Editing a nanobody against a bacterial DUF1499 protein

The target is a bacterial DUF1499 domain-containing protein: MFNFSGKRPENLGVTDGKLNACPGTPNCVCSQSDRPQEKIEALPAVSLDQLRQVIEGLERTTIIKQTDNYLYAEFKSKLMGFVDDVEFFHDGQAIQVRSASRLGKSDLGANRERVEMIRSAIQFM

The starting binder is a nanobody, numbered sequentially along its chain: QVQLVESGGGSVQAGGSLRLSCAASGYTSGILSIGWFRQAPGKEREGVAALYPRSGYTYYADSVKGRFTVSLDNAKNTVYLQMNSLKPEDTALYYCAAYARVLGALTDYAYRYYWGQGTQVTVSA

Predicted starting complex, target first:
């Protein structure tokens, strides 16, 4: 089994109502970004418990942290073990989301596809 | 464009079974999820079951869990809905739906639902 997991970031979370900005590399999407290449639509304002149920149904995911308004999960790739760090912040009107690869420069669209998969699953609830 | 054609609808007495098929054609490589919605007269369209081919995630509405099974035949690009133990309240127009990338956009991050025309299922007491 290949393992390119890297080290878990220490600075994740919500600061002043915002998730961290994307670093500019094409391996990060964020709903609070104004840059088109990073921008993704926020998720519908379902409860974080409902969101957790969706995430727990997905392969190769690990919930790292959940509070009343914040959820952080790791998503590991099938073959190489790359880890994407996915954060959700329920701001009262929507779930803001940031999905970023821990290593590398490009994700071949994986972070955007993953958020869109989650969005689609929420809409079936 | 993704095109979806449903078949297999019909009339059956309560307790019976039906199998719906949804043949996908066109830009099928862009499909993120594919599944079934239904709409009874005077009611809102509701999600029934969905399959996410890349992740293997499946979703079932609570009202159909244990009775309905969604499956995929990759060779035929066809999704099936096996409906067992049918009840009169399952009577509805059943739609195949795919959540898929938009073909030909300069930004390949747009996703939309594509819908079939529906197949009627009628369950008599």
């Amino acid at each position: 089994m290949f393992n390119f997991s890297g080290k878990r970031p220490e600075n994740l979370g919500v600061t002043d109502g915002k998730l961290n900005a994307c670093p500019g590399t094409p391996n990060c999407v964020c709903s609070q970004s104004d840059r088109p290449q990073e921008k993704i639509e926020a998720l519908p304002a379902v409860s974080l418990d409902q969101l957790r149920q969706v995430i727990e149904g997905l392969e190769r995911t690990t919930i790292i942290k959940q509070t009343d308004n914040y959820l952080y999960a790791e998503f590991k790739s099938k073959l190489m073990g790359f880890v994407d760090d996915v954060e959700f912040f329920h701001d009262g009107q929507a779930i803001q989301v940031r999905s970023a690869s821990r290593l590398g420069k490009s994700d071949l669209g994986a972070n955007r596809e993953r958020v869109e998969m989650i969005r689609s699953a929420i809409q079936f609830m | 464009q993704v095109q979806l054609v449903e078949s297999g609808g019909g009339s059956v007495q309560a307790g019976g079974s039906l199998r719906l098929s949804c043949a996908a054609s066109g830009y099928t490589s862009g499909i993120l999820s594919i599944g079934w919605f239904r709409q009874a007269p005077g009611k809102e369209r509701e999600g029934v079951a969905a399959l996410y081919p890349r992740s293997g995630y499946t979703y079932y509405a609570d009202s159909v869990k244990g009775r309905f099974t969604v499956s995929l035949d990759n060779a035929k690009n066809t999704v099936y809905l096996q409906m067992n133990s049918l009840k009169p309240e399952d009577t509805a127009l059943y739609y195949c739906a795919a959540y898929a990338r938009v073909l030909g956009a300069l930004t390949d991050y747009a996703y939309r639902y594509y819908w079939g025309q529906g197949t009627q299922v009628t369950v008599s007491a």

All structures and binding effects here are predicted by a model, and none is an experimental finding.

What does R54T, in the binder's CDR2, do to the starting design?

Result: The calculation has no real preference, so the baseline stays. Arg54 forms a salt bridge with target Glu113, whereas the short, neutral threonine makes no lasting contact. Binder Tyr113 gains a hydrogen bond to target Gln123, which may compensate.

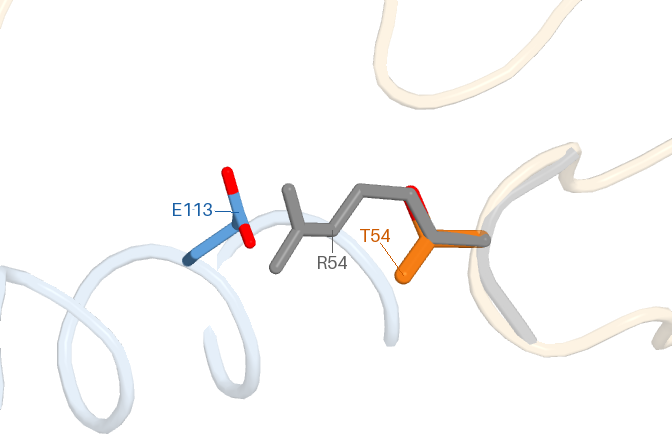
R54T beside target Glu113, with the old side chain gray, the new one orange and target residues blue. Each close-up shows one of several predicted models, with close polar atoms joined by dashes; some don't hold up in repeat predictions, and the text doesn't count them.

How does the CDR2 pair Y52F/R54K fare?

Result: It outperforms in silico and becomes the baseline. Phe52 keeps tyrosine's contacts with target Met117, Ser120 and Ala121 but gives up its hydrogen bonds, while Lys54 preserves the salt bridge. Binder Tyr59 loses its hydrogen bond to the backbone of target Phe124. A plain ring may suit this largely nonpolar patch, but neither edit can be credited alone.

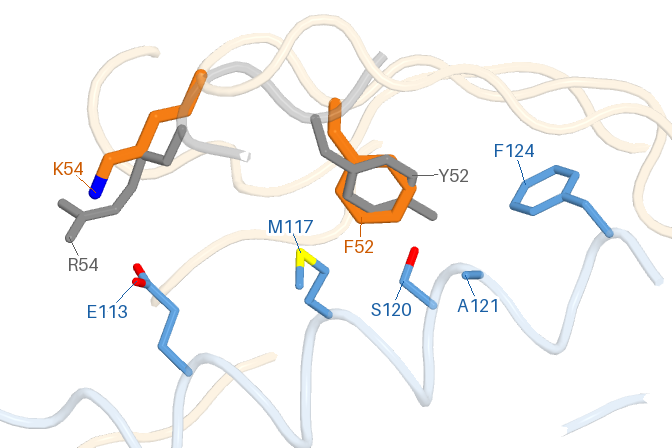
Y52F/R54K with target Glu113, Met117, Ser120, Ala121 and Phe124.

What happens with Y111R, in CDR3?

Result: The calculation strongly disfavors it. Tyr111 rests against target Glu116, and with arginine the model finds no reliable arrangement of the complex. A positive charge near a glutamate sounds attractive, but apparently cannot replace the ring.

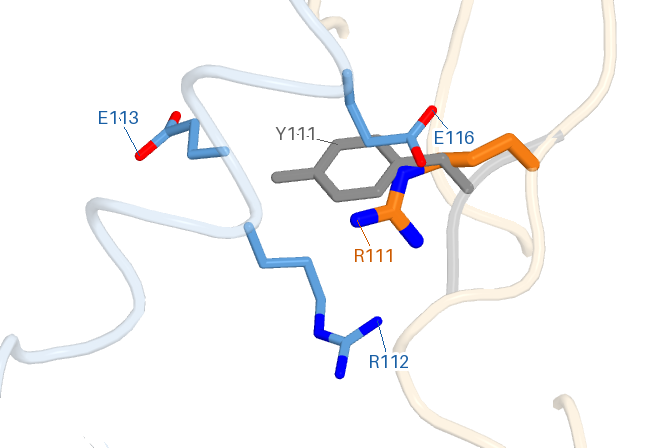
Y111R near target Arg112, Glu113 and Glu116.

And Y111N, a neutral amide at the same position?

Result: By the model, this variant is far less likely to bind. Its placement is again uncertain, so arginine's charge cannot be the whole explanation. Asparagine may offer too little surface to cover target Glu116.

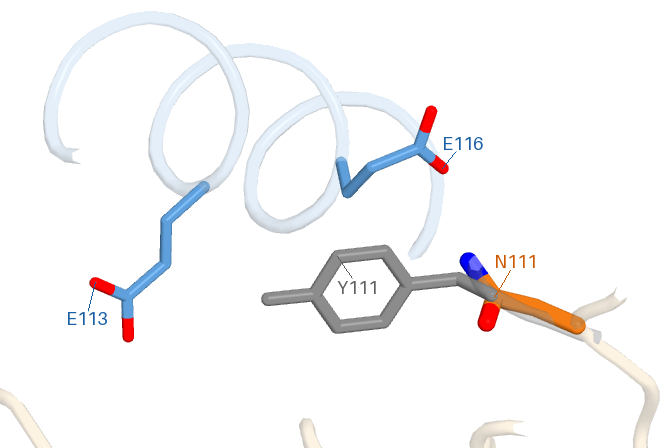
Y111N near target Glu113 and Glu116.

Where does Y111T leave the design?

Result: It underperforms badly in silico, with no trustworthy docking. Threonine retains a hydroxyl, but on a short, branched side chain that probably cannot reproduce tyrosine's contact with target Glu116.

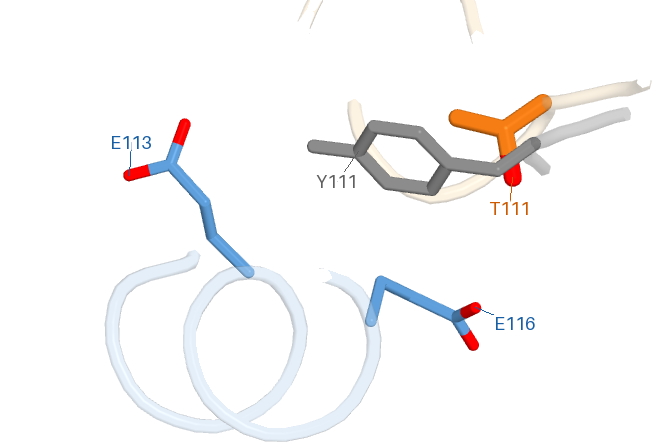
Y111T laid onto the baseline pose, near target Glu113 and Glu116.

What about Y99D, elsewhere in CDR3?

Result: This edit is heavily disfavored by the calculation, which cannot place the binder with confidence. Tyr99 hydrogen-bonds to target Glu116 and lies against both it and Ser120. Aspartate removes the ring and probably brings a repelling negative charge toward the glutamate.

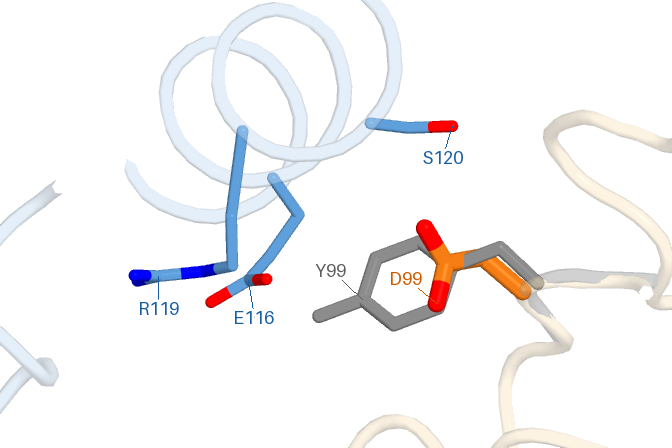
Y99D laid onto the baseline pose, near target Glu116, Arg119 and Ser120.

How does the model respond to F52N, in CDR2?

Result: The variant is about as likely to bind, and Phe52 stays. Where the ring meets target Met117, Ser120 and Ala121, asparagine only grazes Met117. Binder Ser33 loses its hydrogen bond to Ser120, while binder Tyr57 gains contact with target Glu59. The ring appears dispensable here, though the contacts do not really explain why.

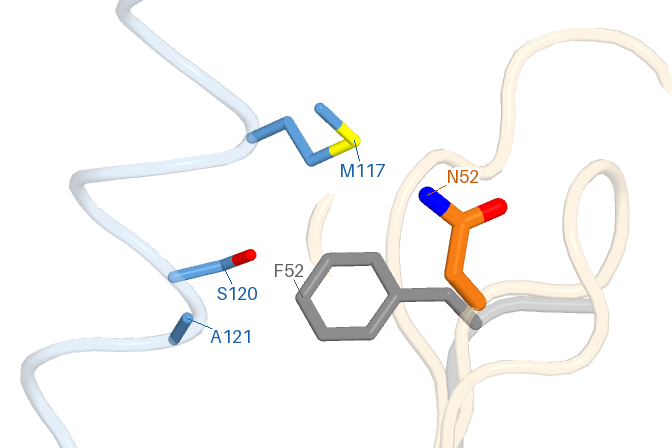
F52N with target Met117, Ser120 and Ala121.

What does Y111S do in CDR3?

Result: In silico it underperforms by a wide margin, and no dependable pose emerges. Serine, like the other replacements here, lacks the flat aromatic face that tyrosine lays on target Glu116, which suggests that this face matters.

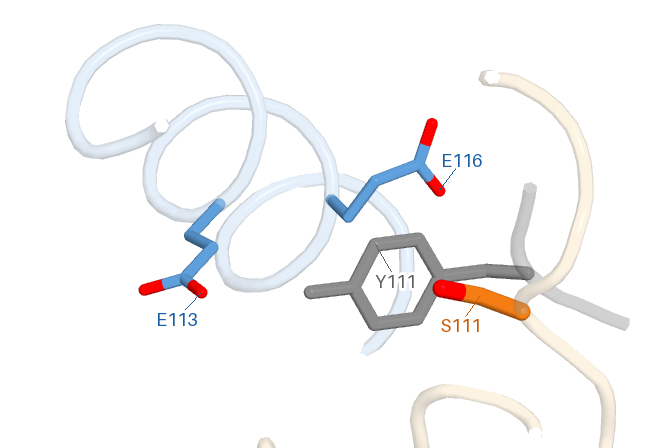
Y111S near target Glu113 and Glu116.

What comes of S33N/Y113L, spanning CDR1 and CDR3?

Result: The pair is disfavored by the calculation. Binder Ser33 and Tyr113 both hydrogen-bond to target Ser120, and Tyr113 also touches Gln123. Their replacements lean on target Phe124 instead, and the binder shifts, losing the Lys54 salt bridge and Phe52's contact with target Met117. The new packing seems not to repay these losses, though the blame cannot be divided.

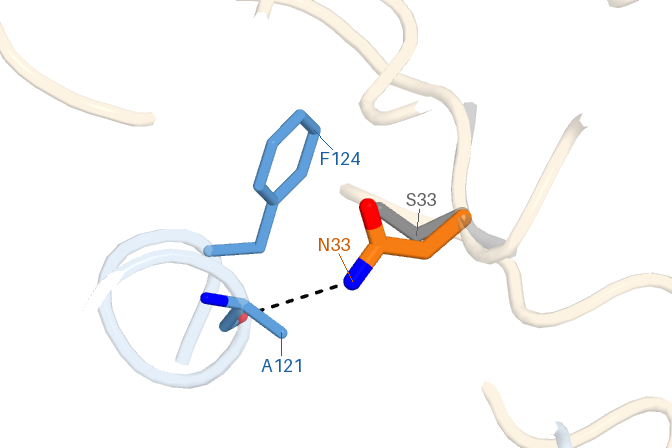
S33N near target Ala121 and Phe124, with the old binder laid onto the new pose.

How does F52T/Y59L, both in CDR2, compare?

Result: The model rates it much less likely to bind and settles on no clear pose. The edits remove Phe52's ring from target Met117, Ser120 and Ala121, and Tyr59's from target Val54 and Ala121. Since F52N is tolerated, suspicion falls on Y59L, but threonine or the combination could be responsible.

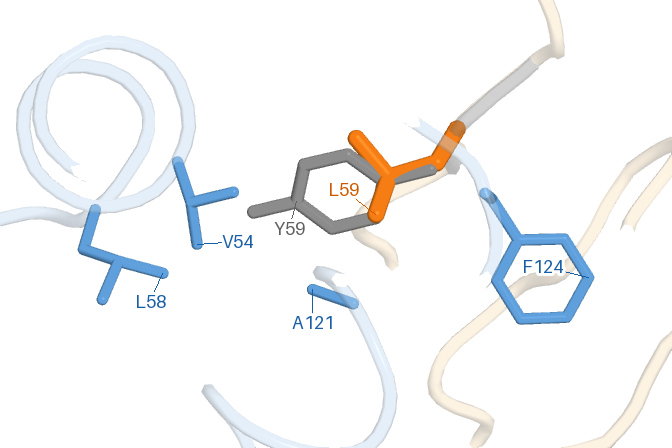
Y59L laid onto the baseline pose, near target Val54, Leu58, Ala121 and Phe124.

What follows from S55A, which removes a hydroxyl in CDR2?

Result: The calculation favors it, and it joins the baseline. Ser55 has no persistent partner, but Ala55 nestles against target Met117 and forms a backbone-to-backbone hydrogen bond with target Glu59. Binder Phe52 now reaches target Phe124, and binder Tyr59 regains its hydrogen bond to that residue's backbone. A methyl group beside methionine plausibly lets the loop seat better.

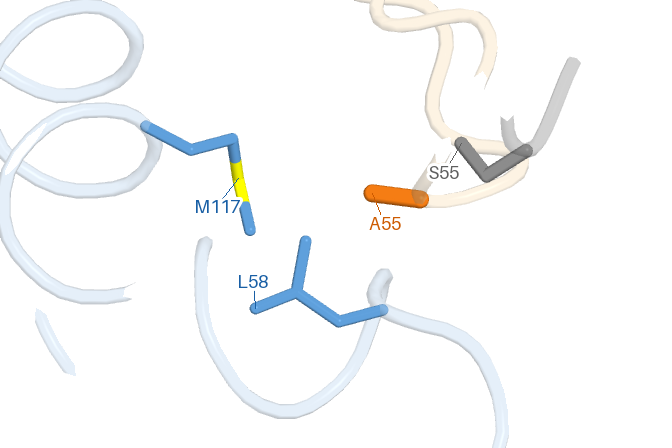
S55A near target Leu58 and Met117, with the old binder laid onto the new pose.

What is the effect of G35E, in CDR1?

Result: It underperforms sharply in silico. Gly35 just brushes target Phe124, while glutamate only skims target Ser120. Binder Leu32 loses target Met117, and binder Ser33 and Phe52 both lose Ser120. A long, charged side chain probably crowds a close-fitting spot.

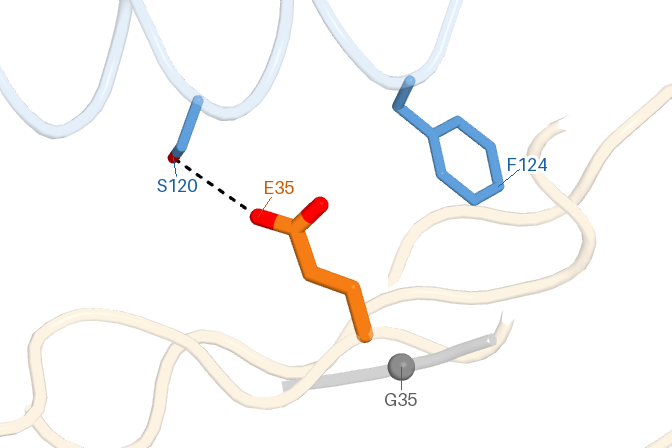
G35E with target Ser120 and Phe124.

How does Y113W, in the binder's CDR3, turn out?

Result: By the model it is more likely to bind, so it is carried forward. Tyr113 hydrogen-bonds to target Ser120 and Gln123, whereas tryptophan spreads across both and onto target Phe124. Broader packing along this helix seems to outweigh the lost hydrogen bonds and binder Phe52's lost contact with Ser120.

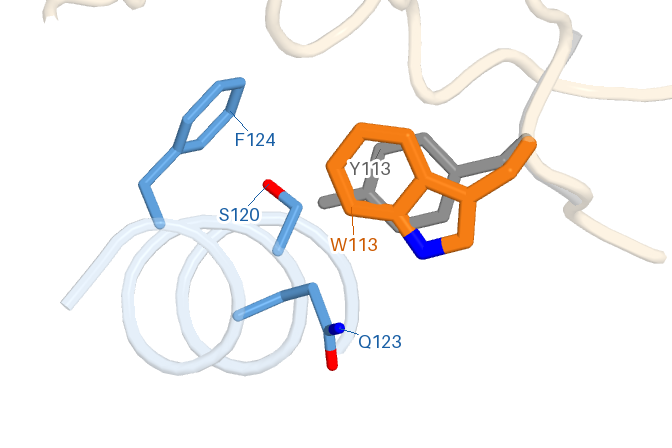
Y113W with target Ser120, Gln123 and Phe124.

What does Y57L/Y111W, in CDR2 and CDR3, bring?

Result: The calculation disfavors it by a large margin. Binder Leu57 keeps tyrosine's contact with target Leu58 but not Gly57, while Trp111 holds target Glu116 and adds Glu113. Binder Tyr59 gains target Ala121 and a hydrogen bond to Val54's backbone, yet Ala55 loses its contacts and Phe52 leaves target Phe124. A displaced CDR2 may be the cost, but either edit could cause it.

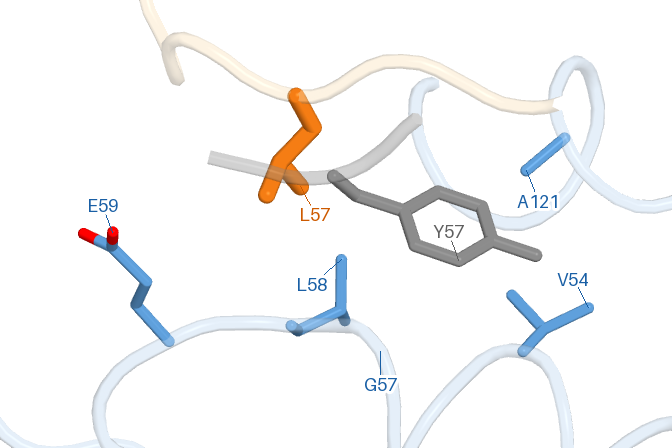
Y57L with target Val54, Gly57, Leu58, Glu59 and Ala121.

Where does W113T, in CDR3, land?

Result: It underperforms the baseline in silico. Tryptophan covers target Ser120, Gln123 and Phe124, while threonine scarcely reaches Gln123. Binder Phe52 recovers its contact with Ser120, but this position appears to need a broad side chain.

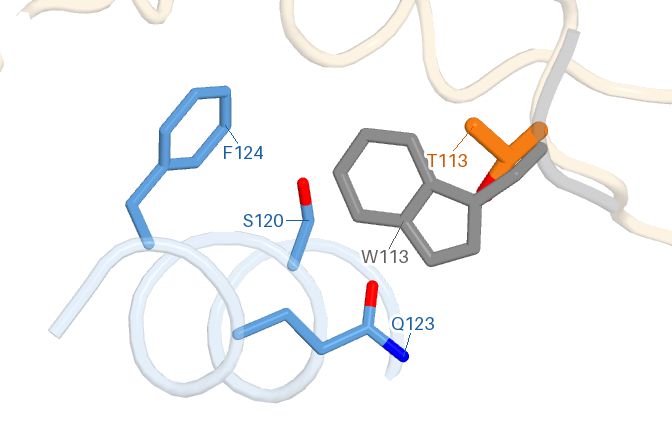
W113T with target Ser120, Gln123 and Phe124.

What about G35F, in CDR1?

Result: This variant is far less likely to bind, by the model, and its docking is unresolved. Glycine's light touch on target Phe124 might suggest a gap to fill. Yet a nonpolar ring fares poorly just as glutamate does, pointing to a lack of room.

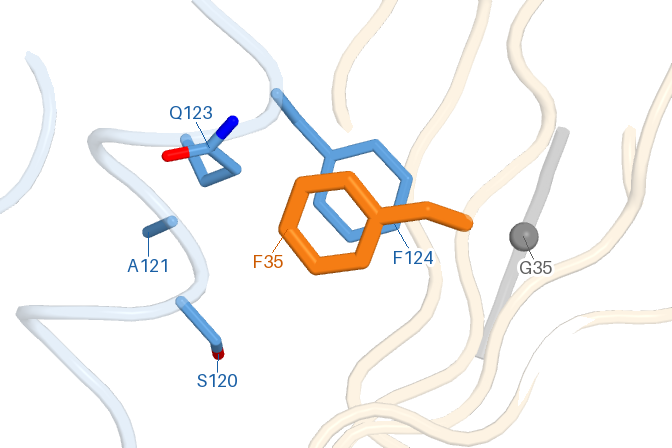
G35F laid onto the baseline pose, near target Ser120, Ala121, Gln123 and Phe124.

How does K54R/D108S, in CDR2 and CDR3, perform?

Result: It performs about level in silico and is not kept. Arginine forms the same salt bridge to target Glu113 as lysine, and neither aspartate nor serine at binder position 108 engages the target consistently. The two basic residues look interchangeable.

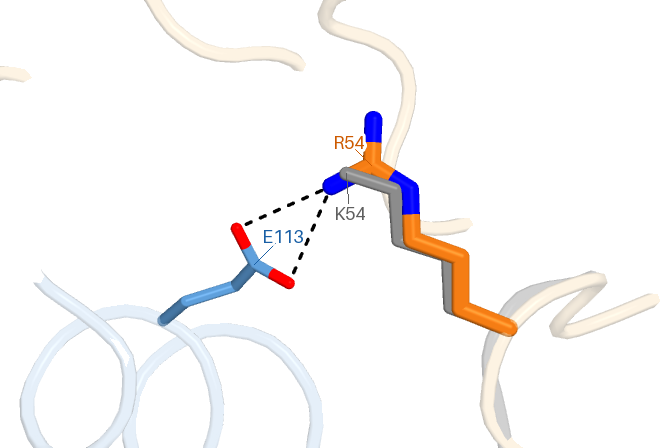
K54R beside target Glu113.

What does the model make of A55M/W113Y, in CDR2 and CDR3?

Result: The pair is disfavored. Met55 keeps alanine's contacts and adds target Leu58 and Phe75, but binder Tyr113 trades tryptophan's broad packing for a hydrogen bond to target Ser120. Binder Phe37 loses target Gln123, while binder Phe52 and Tyr57 gain target Ser120 and Ala121, respectively. The Y113W round suggests the reversal explains at least part of the drop, leaving methionine's own effect unknown.

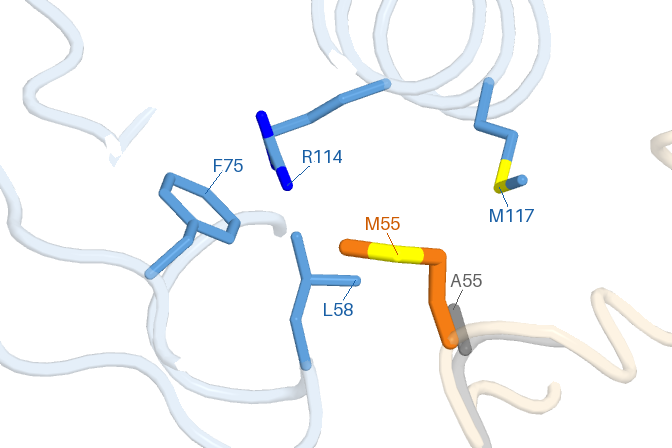
A55M with target Leu58, Phe75, Arg114 and Met117.

The best design overall carries Y52F/R54K/S55A/Y113W and far outperforms the start in silico, with a confidently predicted interface: QVQLVESGGGSVQAGGSLRLSCAASGYTSGILSIGWFRQAPGKEREGVAALFPKAGYTYYADSVKGRFTVSLDNAKNTVYLQMNSLKPEDTALYYCAAYARVLGALTDYAYRWYWGQGTQVTVSA

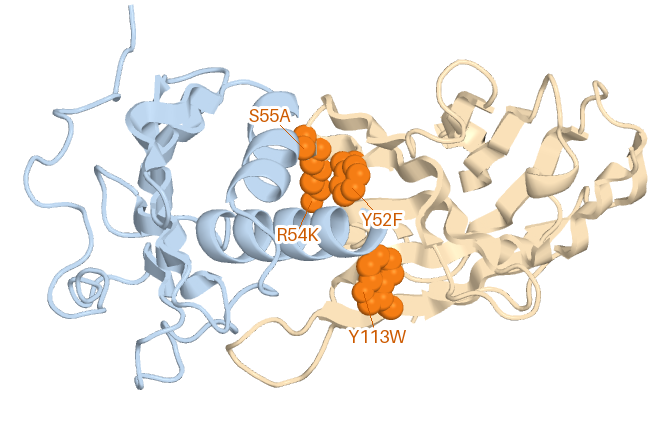
The whole final complex, target pale blue and binder pale orange, with side chains that differ from the start as orange spheres.

What, then, does this target want? The predictions favor a binder that covers its helix from Arg112 to Phe124, largely with aromatic side chains. Target Glu116 is met by binder Tyr99 and Tyr111, and every tested replacement of either is strongly disfavored, although Trp111 is seen only in a pair. Target Phe124 gathers binder Phe37, Ala50, Phe52, Tyr59 and Trp113, and at binder position 113 tryptophan is preferred to tyrosine or threonine.

In the binder's CDR2, the predictions favor alanine over serine at 55, against target Met117 and with its backbone bonded to target Glu59. Position 52 tolerates asparagine as well as phenylalanine. Lysine or arginine at 54 pairs with target Glu113, though that bridge appears optional in the starting design.

The calculations argue against bulk at binder Gly35, aspartate at 99, and small polar residues or arginine at 111. They also suggest keeping binder Ser33, Tyr57 and Tyr59, less firmly because these change only in pairs. Added contacts alone do not ensure better predicted binding, especially when the rest of the interface slips.